Designing a minibinder against a ribonuclease P protein

The target is the ribonuclease P protein component from Planctomycetota.

Target sequence, possibly a single domain: MPTFPQTHRMKAPAAFDRAYARRKSAADGVLVVYAVENGLPHPRLGCSVSRKAGGAVVRNRVKRLYREAFRLEQGQLPAGVDLVLIPRAGGPPTLAAVRASLVALARQAARKLGPPKGAV

Starting binder sequence: MPEAVREFLKELEAAEDLFEGIRDDRDPNSVQAKATRRLLRLIRRLKRLVLFEGITEEEAKRLGEESNEAGRRVFAIIKKLDQ

Folding the sequences together gives this model.
């Protein structure tokens, strides 16, 4: 199996429109995470990393770090959502910090999607 | 600051970060990047309005709807031209 299967990646940036329109997010000192329903039995990952994170080499390292964290934690992530990860200001985080924040924030953002069933 | 206005500011900050990444992931001379920069100028203006002028909850709701529509229009441009 590839390190990060293509079926688990969001096709950006057009796919980010759904995440933006849904506007369910959570943040801490490490990440901002948007969540949006995807209709699949598994989560998918998208990354939005600006030049504020650094030059192209640094930005690619950040994206690779986020993909690795996603790969390692995907069993703990909510199924059925697309997740868009955005770095916070500051230096590059450790893999351990990204893994912890991803799991916590994905759950927080996904709980905000819990649409009221039968809301009258 | 009212809670709804504080929440609006947080949404603007998150949107700014999202669109900065979208802008930076493409040719800076592209139509898509130019449209994204115009949206970012709007977002930044709204942040300054909240922080330095103050706004009411009703104004935050109205400006939120307008900025969301502007963001959707930028995504429509990106989707059309990235094909």
């Amino acid at each position: 199996m590839p390190t990060f299967p293509q079926t688990h990646r969001m096709k950006a940036p057009a796919a980010f429109d759904r995440a933006y329109a849904r506007r369910k997010s959570a943040a801490d000192g490490v990440l901002v995470v948007y969540a949006v329903e995807n209709g699949l039995p598994h989560p998918r990952l998208g990354c939005s990393v600006s030049r504020k994170a650094g030059g192209a080499v640094v930005r690619n390292r950040v994206k690779r770090l986020y993909r690795e964290a996603f790969r390692l934690e995907q069993g703990q992530l909510p199924a059925g959502v697309d997740l868009v990860l955005i770095p916070r200001a500051g230096g590059p985080p450790t893999l351990a910090a990204v893994r912890a924040s991803l799991v916590a924030l994905a759950r927080q953002a996904a709980r905000k999607l819990g649409p009221p069933k039968g809301a009258v | 600051m009212p809670e709804a206005v504080r929440e609006f500011l947080k949404e603007l900050e998150a949107a700014e970060d999202l669109f900065e990444g979208i802008r930076d992931d493409r040719d800076p001379n592209s139509v898509q990047a130019k449209a994204t920069r115009r949206l970012l100028r709007l977002i930044r203006r709204l942040k300054r309005l909240v922080l330095f002028e103050g706004i009411t909850e009703e104004e935050a709701k109205r400006l939120g709807e307008e900025s969301n529509e502007a963001g959707r229009r930028v995504f429509a441009i990106i989707k059309k031209l990235d094909q």

All structures and binding effects described here are computed, and none is measured.

The first design changes binder Ala15 to Gly and Phe75 to Tyr, and the result is predicted to be a far looser binder than the starting baseline. It cannot be placed reliably on the target. In the baseline, Ala15 in helix 1 makes a backbone hydrogen bond to target Tyr34, and Phe75 in helix 3 rests against target Phe16, Asp17 and Tyr20. Glycine may loosen the helix, or the added hydroxyl may fit poorly, but the effects cannot be separated.

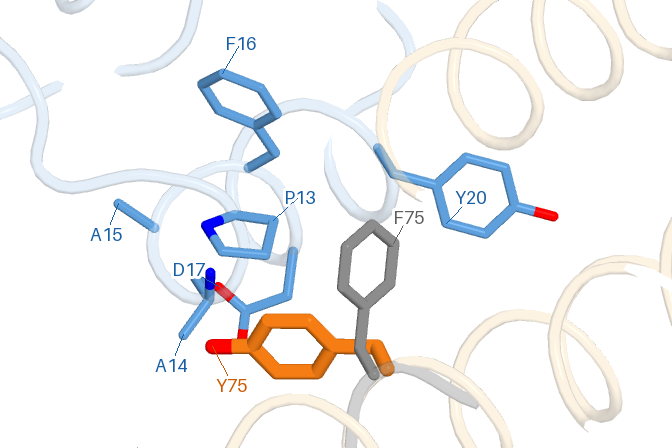
Phe75 to Tyr, laid onto the earlier pose near target Phe16, Asp17 and Tyr20, with the old side chain gray, the new one orange and target residues blue. In every panel, a dashed line is a polar contact in that particular model; some don't hold up in repeat predictions, and the text doesn't count them.

With Arg72 to Tyr in binder helix 3, the interface is expected to weaken. The arginine only grazes target Tyr20, whereas the tyrosine lies against Tyr20 and Ala21. The added contact does not explain the loss, and the baseline stands.

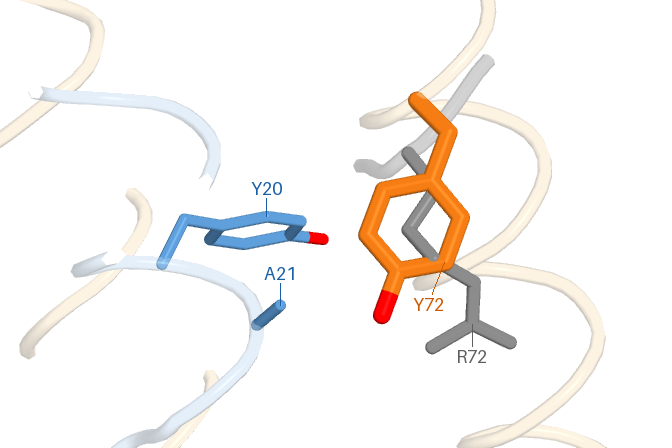
Arg72 to Tyr, beside target Tyr20 and Ala21.

Taken alone, Gly21 to Thr in binder helix 1 gives much weaker predicted binding. The glycine sits just within reach of target Ser48, Val49 and Ser50, and with threonine no dependable binding arrangement emerges. A branched side chain may be hard to fit so close to the target. Gly21 stays.

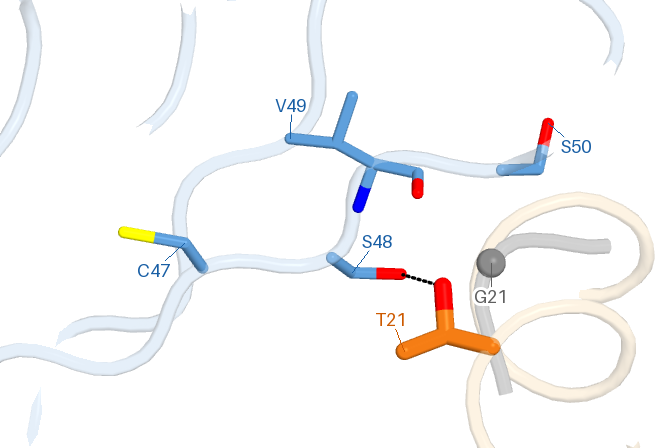
Gly21 to Thr, beside target Ser48, Val49 and Ser50.

Changing binder Gly21 to Leu and Phe75 to Lys sharply reduces predicted affinity. The complex is too uncertain for new contacts to be read. Leucine could crowd target Ser48 to Ser50, and lysine puts a charge where a ring met target Phe16 and Tyr20. Either could be responsible, and neither is kept.

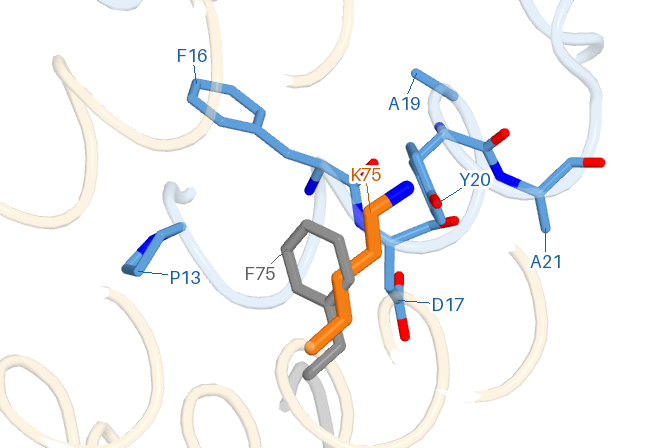
Phe75 to Lys, laid onto the earlier pose near target Phe16, Asp17 and Tyr20.

The next substitution is Arg26 to Tyr in a binder loop, and the result is a tighter predicted binder than the baseline. Both side chains only brush target Pro13, and the tyrosine also skims target Arg51. Elsewhere, binder Ala15 comes to rest against target Tyr20. Removing a positive charge near Arg51 might help, but such light contacts explain little. Tyr26 is carried forward.

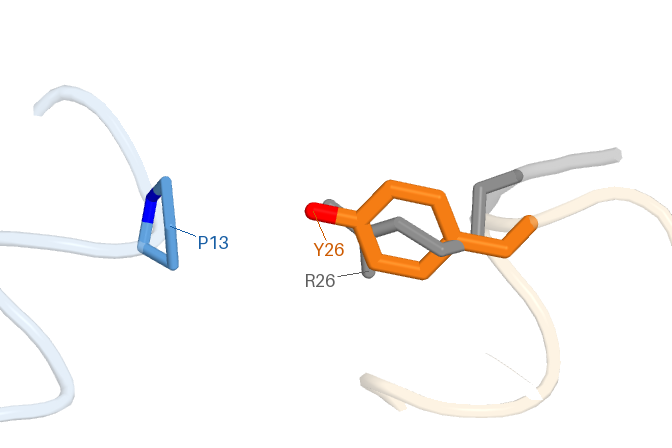
Arg26 to Tyr, beside target Pro13.

With binder Leu18 to Ser and Lys79 to Phe, the modelled interface becomes far weaker. No reliable complex is found. In the baseline, Leu18 in helix 1 nestles among target Tyr20, Tyr34 and Ile86, while Lys79 in helix 3 forms a salt bridge with target Asp17. Serine is probably too small and polar for that hydrophobic patch, and phenylalanine cannot form the bridge. Their shares of the loss are unknown, and both are dropped.

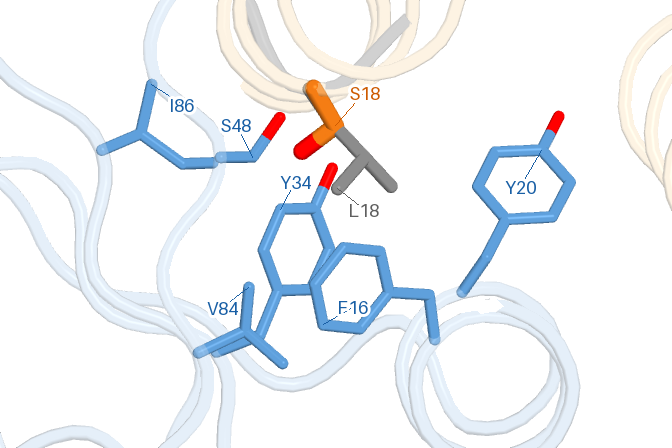
Leu18 to Ser, laid onto the earlier pose near target Tyr20, Tyr34, Ser48 and Ile86.

On its own, Asn68 to Phe in binder helix 3 is predicted to tighten binding greatly. The asparagine hydrogen bonds to target Arg23. The phenylalanine instead spreads across target Tyr20, Ala21 and Arg23, and its backbone hydrogen bonds to Tyr20. Binder Glu65 gains a salt bridge with target Arg23, and binder Arg72 pairs with target Asp17 and leans on Tyr20, while binder Ala15 and Ser67 lose their contacts with that tyrosine. A flat ring seems to suit this surface and may seat helix 3 better. This design becomes the baseline.

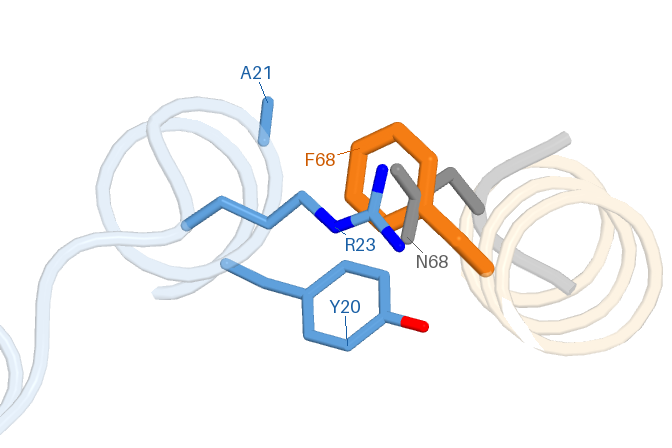
Asn68 to Phe, beside target Tyr20, Ala21 and Arg23.

Changing binder Phe68 to Arg is expected to reduce affinity steeply. The arginine still touches target Arg23, but this brings like charges together, and the ring's contacts with target Tyr20 and Ala21 disappear. The salt bridges from binder Glu65 and Arg72 go too, and new contacts from binder Ala14 and Lys79 do not compensate. Repulsion and lost packing are the likely causes, and Phe68 stays.

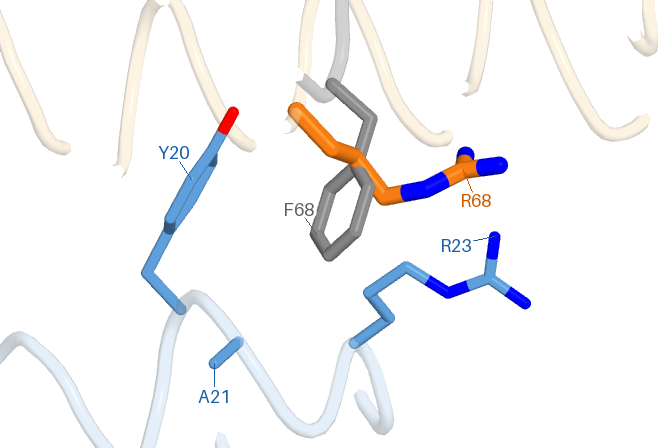
Phe68 to Arg, beside target Tyr20, Ala21 and Arg23.

Binder Tyr26 to Met and Gly71 to Leu are evaluated together, and give a far looser predicted binder. Its position on the target is unresolved. In the baseline, Tyr26 now rests on target Pro13, and Gly71 in helix 3 lies at the edge of target Tyr20. Leucine may collide with that ring, though it is not tested alone. Neither substitution is kept.

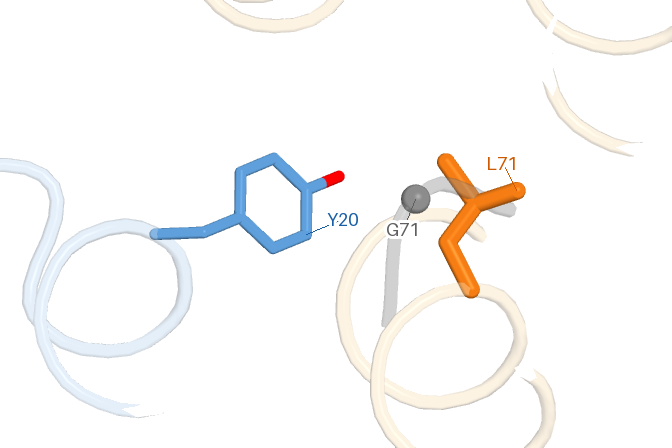
Gly71 to Leu, beside target Tyr20.

With binder Phe75 to Asn, the interface is predicted to become much weaker. The asparagine touches and hydrogen bonds to target Asp17, but gives up Phe16 and Tyr20. The backbone hydrogen bonds from binder Ala15 and Phe68 are also lost, as is the Glu65 salt bridge. A small polar group appears to be a poor substitute for nonpolar cover of these target rings. The baseline is unchanged.

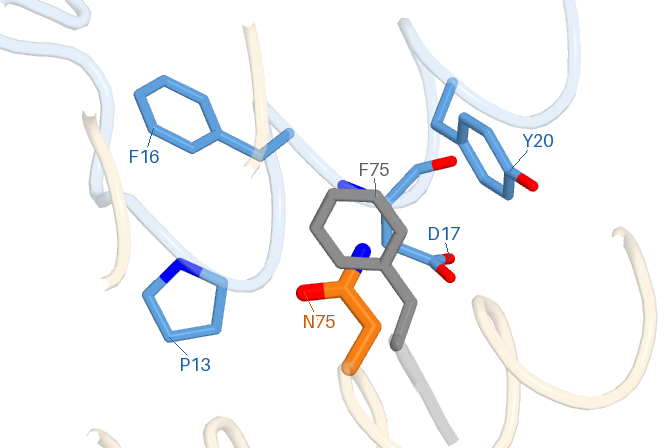
Phe75 to Asn, beside target Phe16, Asp17 and Tyr20.

Taken alone, reverting binder Tyr26 to Arg leaves predicted binding about as tight as the baseline. The tyrosine's contact with target Pro13 is lost, and the arginine finds no lasting partner. The earlier advantage of tyrosine thus seems to depend on the rest of the interface. Tyr26 remains in the baseline.

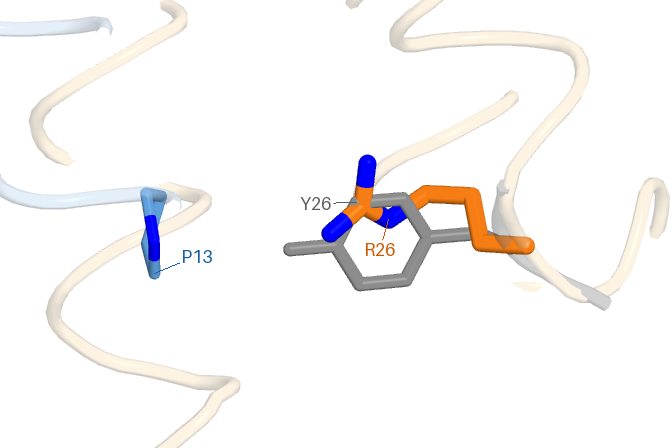
Tyr26 to Arg, beside target Pro13.

Incorporating Gly21 to Thr and Arg72 to Met into the binder reduces computed affinity. This time the threonine settles against target Ser48, Val49 and Ser50 and hydrogen bonds to Ser48, but binder Leu18 loses its backbone hydrogen bond to that serine. Met72 keeps the packing against target Tyr20 and Ala21 without the salt bridge to Asp17. Either loss may outweigh the gains, which include a backbone hydrogen bond from binder Ala14 to target Tyr34. Both substitutions are set aside.

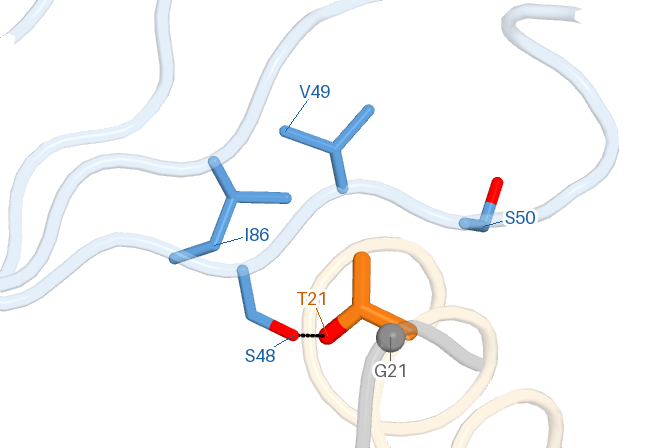
Gly21 to Thr, beside target Ser48, Val49, Ser50 and Ile86.

The next design pairs binder Asp17 to Leu with Phe75 to Met, and is predicted to bind more tightly than the baseline. Position 17, in helix 1, touches target Ile86 before and after, and leucine is plausibly a better partner than a carboxylate for that hydrophobic side chain. Met75 holds on to target Phe16 and Asp17 but not Tyr20, and binder Tyr26 eases away from target Pro13. This design alone cannot apportion the gain. Both substitutions enter the baseline.

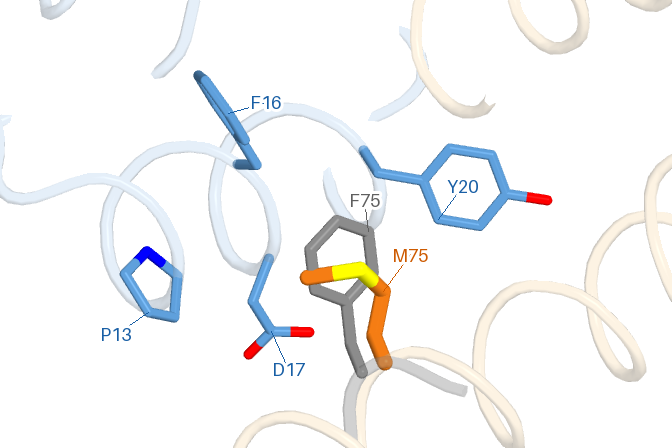
Phe75 to Met, beside target Phe16, Asp17 and Tyr20.

With binder Tyr26 to Arg and Met75 to Phe, the modelled interface is about as strong as before. Position 26 stays marginal, and Phe75 regains target Tyr20. Only Leu17 distinguishes this design from the earlier Tyr26 to Arg variant, which matched the previous, weaker baseline. That points indirectly to Leu17 as the source of the preceding gain. The baseline keeps Tyr26 and Met75.

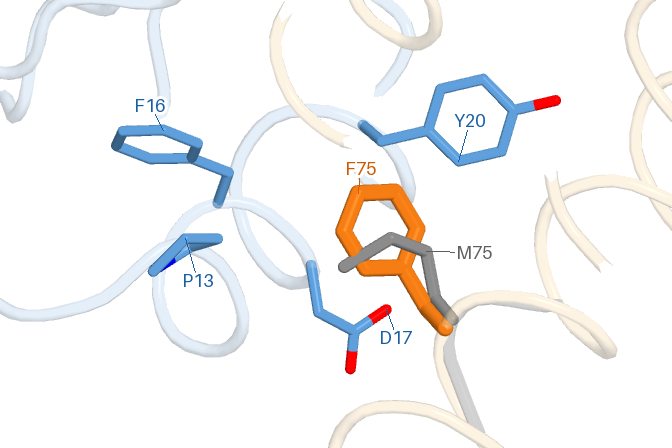
Met75 to Phe, beside target Phe16, Asp17 and Tyr20.

By itself, binder Arg72 to Lys is expected to leave binding roughly level with the baseline. The lysine still lies against target Tyr20, but lacks the contact with Ala21 and the salt bridge with target Asp17. That bridge appears dispensable here, at least when the positive charge remains. Arg72 is retained.

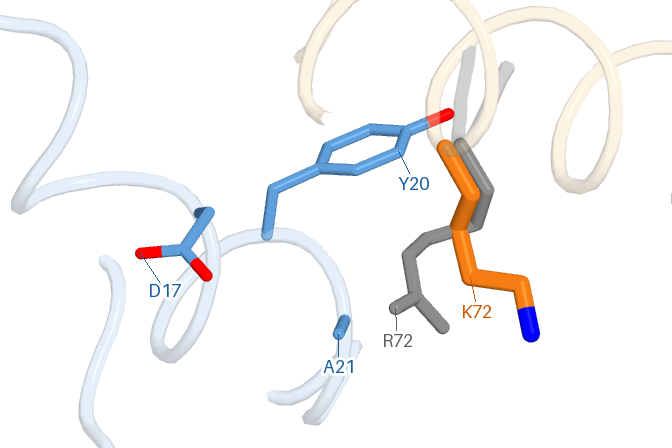
Arg72 to Lys, beside target Asp17, Tyr20 and Ala21.

Incorporating Gly64 to Ser in binder helix 3 makes little difference to predicted affinity. The serine turns a glancing contact with target Arg23 into a hydrogen bond, while binder Leu17 slips off target Ile86. These changes may offset each other, or the new bond may offer little over bonding to water. Gly64 stays.

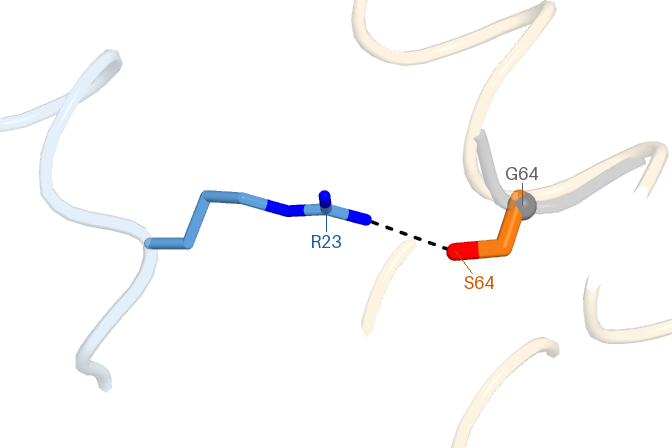
Gly64 to Ser, beside target Arg23.

Binder Lys79 to Tyr is evaluated next, and the result is predicted to bind about as tightly as the baseline. It trades the lysine's packing and salt bridge with target Asp17 for contact with target Ala14, and binder Leu17 again leaves target Ile86. The new packing may make up for the bridge. The substitution is not adopted.

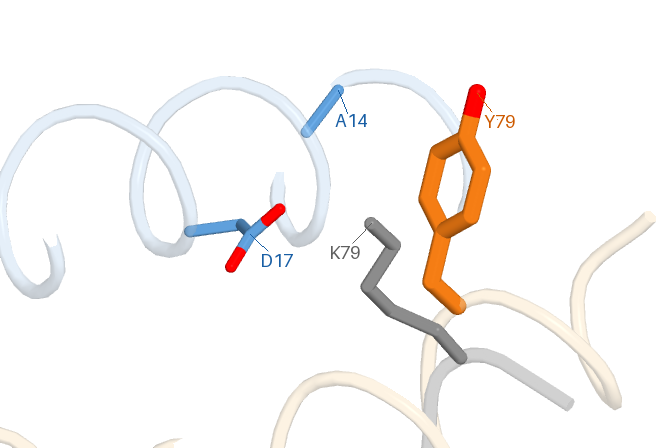
Lys79 to Tyr, beside target Ala14 and Asp17.

With binder Phe68 to His, the computed interface is neither clearly stronger nor clearly weaker. The histidine covers target Tyr20, Ala21 and Arg23 as phenylalanine does, keeps the backbone hydrogen bond, and adds a bond to the backbone of Tyr20. Set against asparagine and arginine, this suggests that the flat ring is what matters. Phe68 is retained.

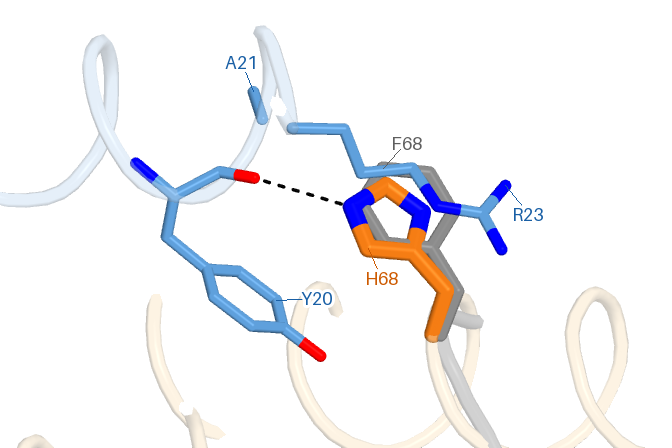
Phe68 to His, beside target Tyr20, Ala21 and Arg23.

The best design overall carries Asp17 to Leu, Arg26 to Tyr, Asn68 to Phe and Phe75 to Met. It is predicted to bind far more tightly than the start, and its interface is modelled with confidence.

Final binder sequence: MPEAVREFLKELEAAELLFEGIRDDYDPNSVQAKATRRLLRLIRRLKRLVLFEGITEEEAKRLGEESFEAGRRVMAIIKKLDQ

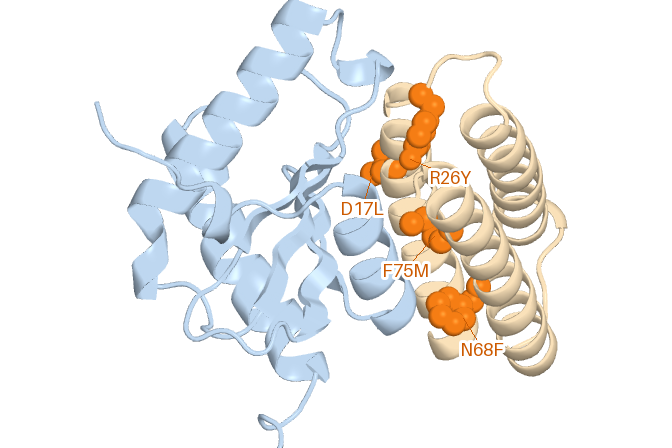
The whole final complex, with the target pale blue, the binder pale orange and side chains that differ from the start as orange spheres.

The predictions favor a binder whose helices 1 and 3 cover the surface formed by target Phe16, Tyr20, Tyr34 and Ile86. The clearest preference is for a ring at binder position 68, either Phe or His, lying across target Tyr20, Ala21 and Arg23. Position 75 does best with a sizeable nonpolar side chain, Phe or Met, and position 17 appears to prefer Leu to Asp. Binder Leu18 in the hydrophobic patch and Gly71 beside target Tyr20 look worth keeping, although each is changed only in a pair. Glycine is favored at position 21, where every design with a larger residue fares worse.

Around this core, binder Glu11 and Glu65 pair with target Arg23, Glu20 with target Lys52, and Asp24 with target Arg51, though none of these is varied. Binder positions 26, 64 and 79 tolerate some change, and position 72 does about equally well with Arg or Lys. The predictions argue against Arg at 68, a small polar residue at 75, bulk at 21 and, at least in the starting design, Tyr at 72. They also caution against giving up nonpolar packing for an extra hydrogen bond.